Target, an SRPBCC domain-containing protein: MPTITAEIIINGKPEKVREHFLKLENHSNWNPFFTKVSMYKKKDATATEVQPGDRLEIEMKPEGWSSSTMMYPRVLANTVTEFVWKGDLIFSWIFSGTHSFVFMPQANDEGKIAYTRLVQSETFSGVLVPLLTWMGLFSSTEKSFHALNEALKEQVEQLE

Starting design, a 64-residue minibinder: NNKPIALLPIIPILKIAYRAIQGDDDDDEEEYEIKKKELSSALKTAKAQLIEYLEKEKKDKDDN

Here is the predicted structure of the unmutated complex.
């Protein structure tokens, strides 16, 4: 099961980076990879943030693709340190990905937490994995992870 | 680099998925609707990639 990982250091506290990322409707303004993000038929109107079990509606456009595709992943975790979803293409046996964002605290020269080490990763499974590997999908996806990380860095650091 | 034609082998797999959706009575209605949306989007994406490839191939041939 292949795993793709991309990291970046962001000059901003983890809670600030996470808070910005979780403004789901704003992704269409800055995110080159997930061009639309929203809640799919939200069930709990009293929740202020997405919850584990919630389903998202995401428009995804990997680098180099001529068009986007829709996915409807289910949130597995939303904590102060990580945001995780799992998306299937129709059935998990066809193609599945578990996508995570980890907001790791990092100290500055004074020993205070002032930076975030953002780790974006996804583990893939399913019968399409060998075909998509051969077709170069994972290179395109890795580039998209890096592009997302850079764009989020710019978003957070511009708020200074 | 990702080529438009690279998505063509996925179409037969999507046809198998379509038949599997029709025969799966265990899903609740929401999951069934989501699977249909995912299939529709994947097919639309694959067709767009194919059309782009054919238009590029025709243009290269005319420029011969």

The site on the target had a greasy side, formed by helical residues L128, L131, L132, W134 and M135 together with L89, I90, F91 and I94. Its more polar side included Y40, K41, R55, Y72, R74 and the stretch from W65 to M70. Binder helix 1 lay along the greasy side, while helix 2 crossed the polar side and also reached target I90 and F91. All structures and outcomes here were computed, and no affinity was measured.

## Mutant 1: L7N and K35Y

L7N and K35Y rendered the binder far less potent in the prediction. Binder L7 had rested against target W65, and K35 against target I90 and F91. Lysine can pack through the flexible hydrocarbon part of its side chain, which a rigid tyrosine ring may not imitate, and asparagine is a polar substitute for leucine. The mutant had no reliable pose, so either could have been responsible. The starting design was kept.

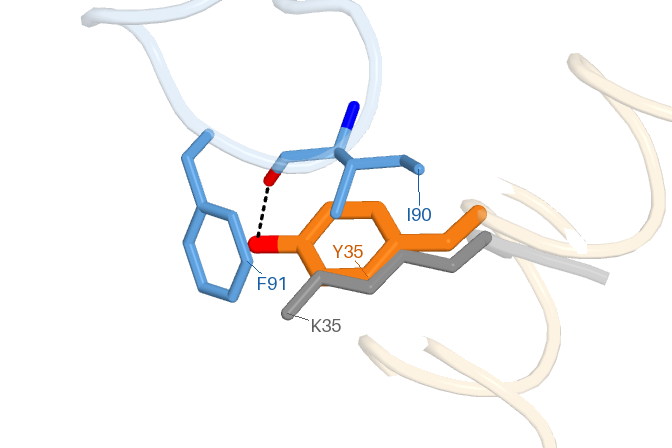
K35Y beside target I90 and F91, with the old side chain in gray, the new one in orange and target residues in blue. These views use one predicted model apiece and draw its polar contacts as dashes; only those that persist from model to model count as bonds in the text.

## Mutant 2: I21V, E31K and E38K

The I21V/E31K/E38K mutant was predicted to lose much of its affinity. Binder E31 had formed salt bridges with target R55 and R74, so a lysine there would face like charges. Binder E38 had lain against target Y72 and I90 and hydrogen-bonded to the I90 backbone, while I21 had covered target I90 and F91. Charge repulsion was a plausible cause, although the model could not place the mutant and the effects were inseparable.

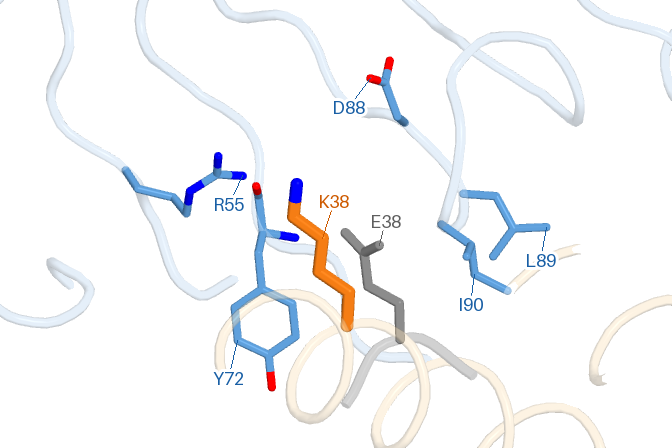
E38K laid onto the earlier design's pose, with target R55, Y72, D88, L89 and I90.

## Mutant 3: E31D and K35S

Once E31D and K35S were made, the binder was expected to grip far more loosely than the best design so far. Aspartate kept the charge of binder E31 but was a methylene shorter, perhaps too short for target R55 and R74. Serine lacked the long chain that K35 had laid on target I90 and F91. No convincing complex emerged to show which loss mattered.

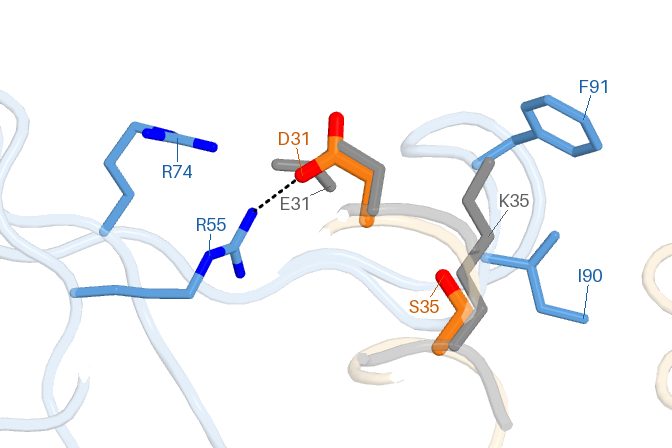
E31D and K35S with target R55, R74, I90 and F91.

## Mutant 4: L7K, I10A and E31R

For the L7K/I10A/E31R mutant, predicted binding deteriorated sharply. Binder L7, next to target W65, became charged, and I10, which had grazed target L131, L132 and M135, lost most of its side chain. E31R replaced the acidic partner of target R55 and R74 with another arginine. Each change could have been unfavorable, and the pose was too uncertain to distinguish them.

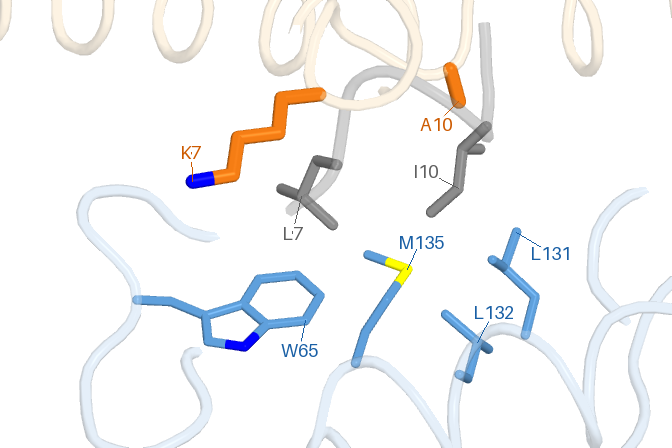
L7K and I10A laid onto the earlier design's pose, with target W65, L131, L132 and M135.

## Mutant 5: D24N, E31D and I34K

D24N, E31D and I34K made the modelled binder much less potent. Binder loop residue D24 had only brushed target F91, but I34 had nestled against target Y40, R55 and Y72. Lysine there exchanged a branched hydrophobe for a positive charge near R55, just as the neighboring binder E31 was shortened. This probably disturbed the patch around the arginine, though no dependable pose was available to confirm it.

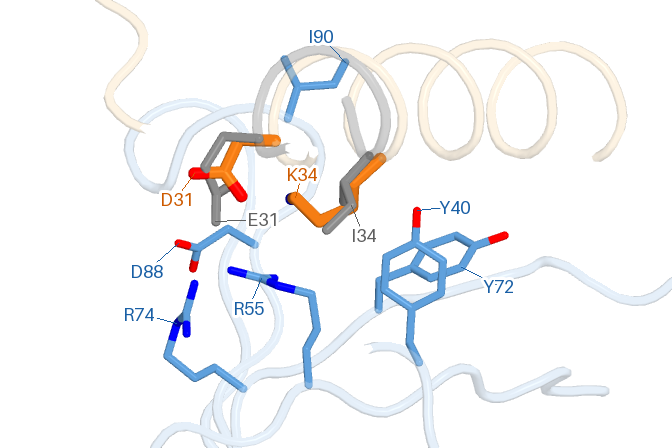
I34K and E31D with target Y40, R55, Y72, R74, D88 and I90.

## Mutant 6: A6Y, D24V and S41L

The A6Y/D24V/S41L mutant was predicted to keep about the affinity of the best design so far. Binder Y6 lay on target L131 and W134, where alanine had touched M135, and V24 settled against target F91. Binder L41 still contacted target M70 but could not make serine's hydrogen bonds to T69 and the M70 backbone.

Elsewhere, binder I13 and I16 gained packing on target I94 and W93, respectively, and K35 bonded to the target I90 backbone. Binder E38 left target Y72, while T45 and E52 lost their hydrogen bonds to the target's S68 backbone and S66. Gains and losses may have cancelled, and the starting design remained in place.

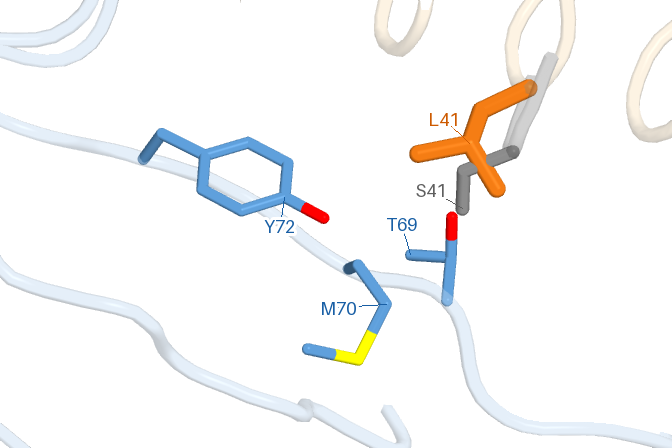
S41L with target T69, M70 and Y72.

## Mutant 7: E30K, S41P and Q49E

With E30K, S41P and Q49E, the computed grip became far looser. Binder E30 had leaned on target Y40, and Q49 had hydrogen-bonded to target S66. Leucine had been accommodated at binder position 41, so losing the serine hydroxyl was an unlikely sole explanation. Proline, however, lacks a backbone NH and could have distorted helix 2. The mutant could not be positioned reliably, and the charge changes remained suspects too.

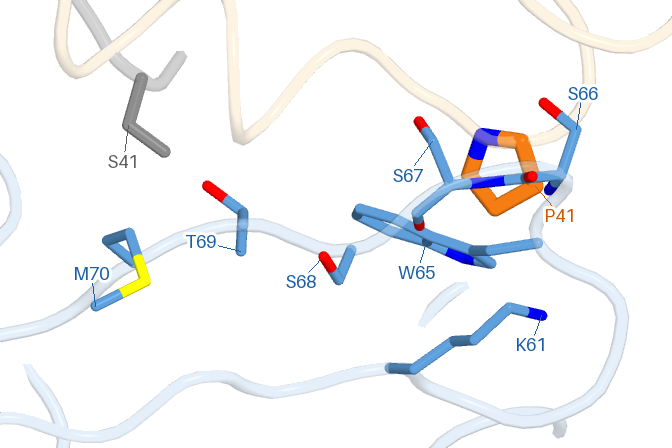
S41P laid onto the earlier design's pose, with target K61, W65, S66, S67, S68, T69 and M70.

## Mutant 8: N2W and T45H

For the N2W/T45H mutant, binding was predicted to deteriorate. Binder N2 had made no lasting contact, whereas T45 had both packed against target W65 and hydrogen-bonded to the S68 backbone. A histidine ring may have been too bulky for that spot, but without a trustworthy pose the tryptophan could not be excluded.

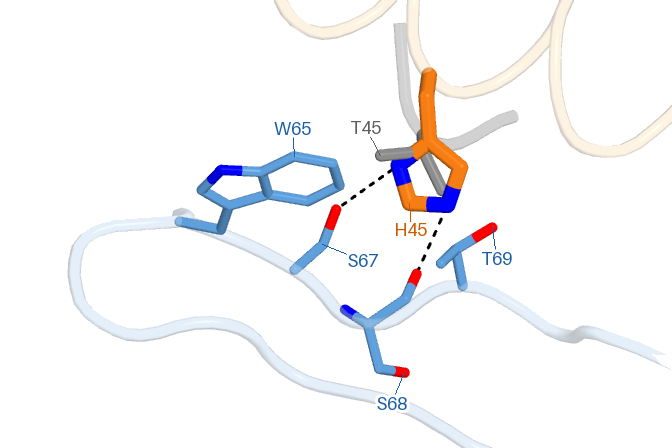
T45H with target W65, S67, S68 and T69.

## Mutant 9: N2E, L14A and Q49R

N2E, L14A and Q49R lowered the binder's predicted potency. Binder N2 had stood clear of the target, L14 had skimmed target I90, and Q49 had hydrogen-bonded to target S66. Arginine may have fitted poorly beside that loop, or alanine may have weakened the binder's own packing. The placement was uncertain, and the old contacts did not settle the question.

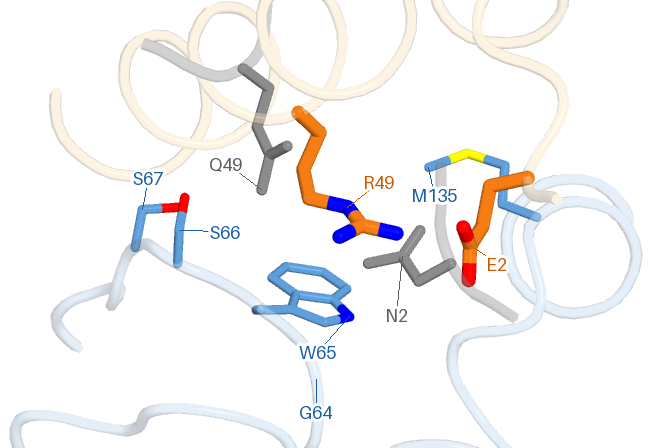
Q49R and N2E with target G64, W65, S66, S67 and M135.

## Mutant 10: E30D and L39Y

The E30D/L39Y mutant was predicted to gain affinity. Binder position 30 gave up its packing on target Y40, and the shorter acid made slight contact with target K41. Y39 retained leucine's contact with target I90 while offering a broader surface. Binder A6 and L14 also gained packing on target L131 and L89, respectively, suggesting that the helices had settled more snugly. Neither mutation could be credited alone, and both were carried forward in the new best design so far.

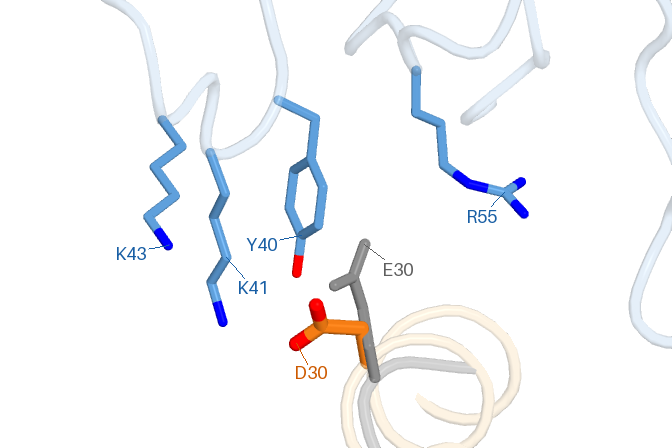
E30D with target Y40, K41, K43 and R55.

## Mutant 11: A6L, D30E and E38V

Once A6L, D30E and E38V were made, the binder was expected to grip about as tightly as the best design so far. Binder L6 kept alanine's contacts with target W134 and M135 but lost L131, and the restored E30 returned to target Y40. Binder V38 gave up the hydrogen bond to the target I90 backbone, yet packed on L89 as well as Y72 and I90. An acid at position 38 was therefore dispensable in this combination, perhaps because hydrophobic contact compensated. The mutations were not retained.

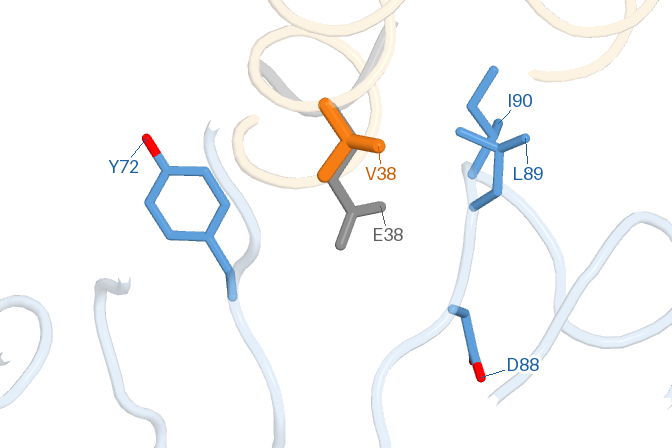
E38V with target Y72, D88, L89 and I90.

## Mutant 12: A6L and E33D

For the A6L/E33D mutant, modelled binding persisted essentially unchanged. Binder D33 preserved the salt bridge that E33 had made with target K41. L6 touched only target W134, where alanine had also reached L131 and M135, and binder K37 lost contact with target Y40. Extra bulk at position 6 again brought no evident benefit, and neither mutation was kept.

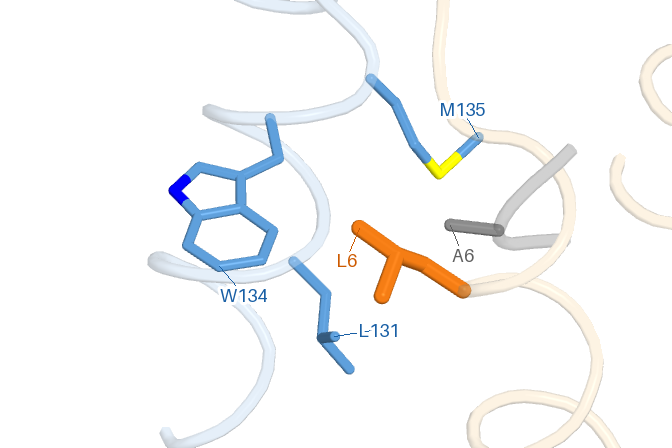
A6L with target L131, W134 and M135.

## Mutant 13: E38F, Q49L and E52T

E38F, Q49L and E52T rendered the binder far less potent by prediction. Binder Q49 and E52 had both hydrogen-bonded to target S66; leucine cannot do so, and threonine has much less reach. Although valine had fitted at binder position 38, phenylalanine may have crowded target Y72 and I90. No credible pose was found to test either explanation.

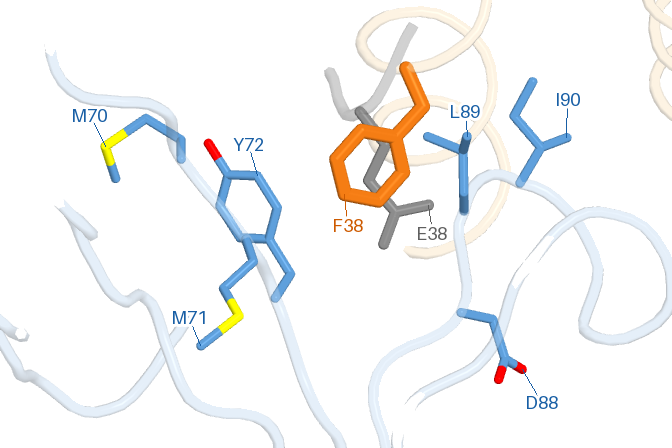
E38F with target M70, M71, Y72, D88, L89 and I90.

## Mutant 14: L14F, E38D and E52A

The L14F/E38D/E52A mutant suffered a large predicted loss of affinity. Phenylalanine enlarged binder L14, which had packed against target L89, and alanine removed the bond from binder E52 to target S66. Aspartate at binder position 38 offered target Y72 and I90 less hydrocarbon than either glutamate or valine. That might have contributed, but the complex was too uncertain to assign a cause.

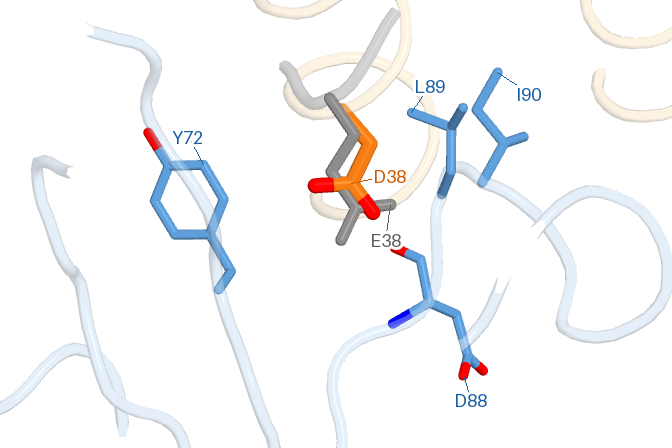
E38D with target Y72, D88, L89 and I90.

## Mutant 15: A6I, D30N and E38K

After A6I, D30N and E38K, the predicted grip was far looser than that of the best design so far. Binder position 6, facing target L131, W134 and M135, had already accepted larger residues, though not a β-branched one. D30N removed a negative charge near target K41, and E38K put a long, positive side chain against target Y72 and I90. Both mutants carrying E38K lacked a reliable pose, which cast suspicion on it without isolating it.

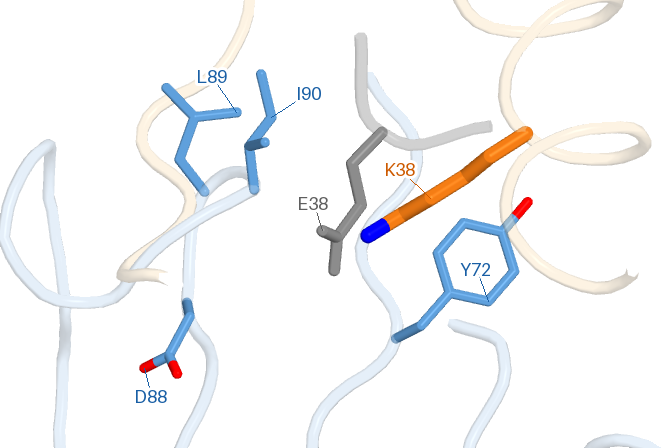
E38K laid onto the earlier design's pose, with target Y72, D88, L89 and I90.

## Mutant 16: L7A, P9L and A48I

For the L7A/P9L/A48I mutant, predicted binding improved greatly. Binder L7 had by now come to rest on target M135, and alanine kept that contact. L9 packed on target L131 as proline had, but supplied a larger hydrophobic side chain and a backbone NH that may have steadied helix 1. Binder I48 only grazed target S66 and S67, where alanine had grazed S67.

Binder I10 gained packing on target L128 and L132, and A17 on target I94. Meanwhile, binder K37 and E38 lost packing on target Y40 and I90, respectively, and S41 lost its bond to target T69. Better seating of helix 1 plausibly outweighed these losses, although no single mutation could take the credit. All three were kept.

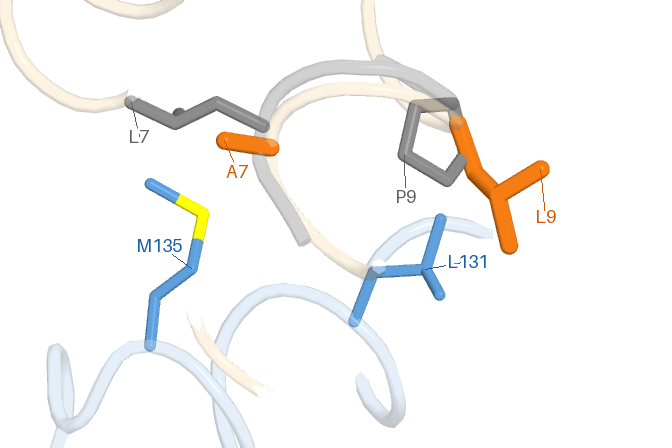
L7A and P9L with target L131 and M135.

## The final design

Mutant 16 was the best overall. It differed from the start by L7A, P9L, E30D, L39Y and A48I, and was predicted to bind far better, with a confidently modelled interface.

Final sequence: NNKPIAALLIIPILKIAYRAIQGDDDDDEDEYEIKKKEYSSALKTAKIQLIEYLEKEKKDKDDN

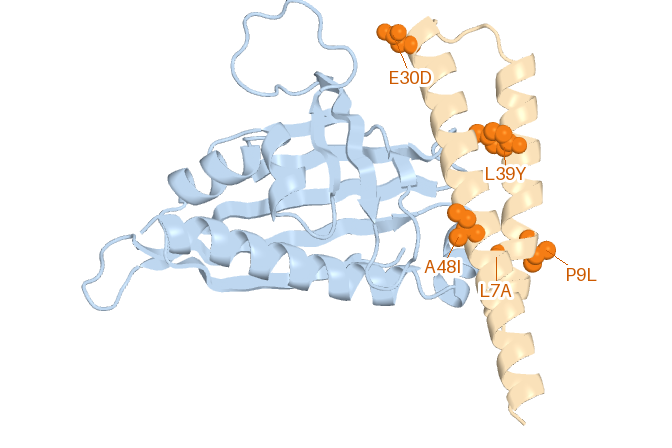
The whole final complex, with the target in pale blue, the binder in pale orange and side chains that differ from the start as orange spheres.

## What the target wants from a binder

The predictions favored a continuous nonpolar face on helix 1. Binder A6, A7, L9, I10 and I13 covered the target patch from L128 to M135, with alanine sufficient at positions 6 and 7. Binder A17, A20, I21, the long chain of K35 and the ring of Y39 enclosed target I90 and F91.

On helix 2, they favored glutamate at 31 for target R55 and R74, a hydrophobe at 34 against target Y40 and Y72, and an acid at 30, which finally paired with target K41. Position 38 accepted glutamate or valine, and position 41 serine or leucine. Binder T45 and E52 hydrogen-bonded along target S66 to T69, while Q49 and Y53 lay against target M135.

The predictions argued against polar residues at binder position 7, shortening or reversing the acid at 31, replacing K35 or Q49, lysine at 34, and lysine, aspartate or phenylalanine at 38. Proline at 41 and histidine at 45 were likewise disfavored. Since every mutation came with others, these cautions applied most firmly to the combinations tried.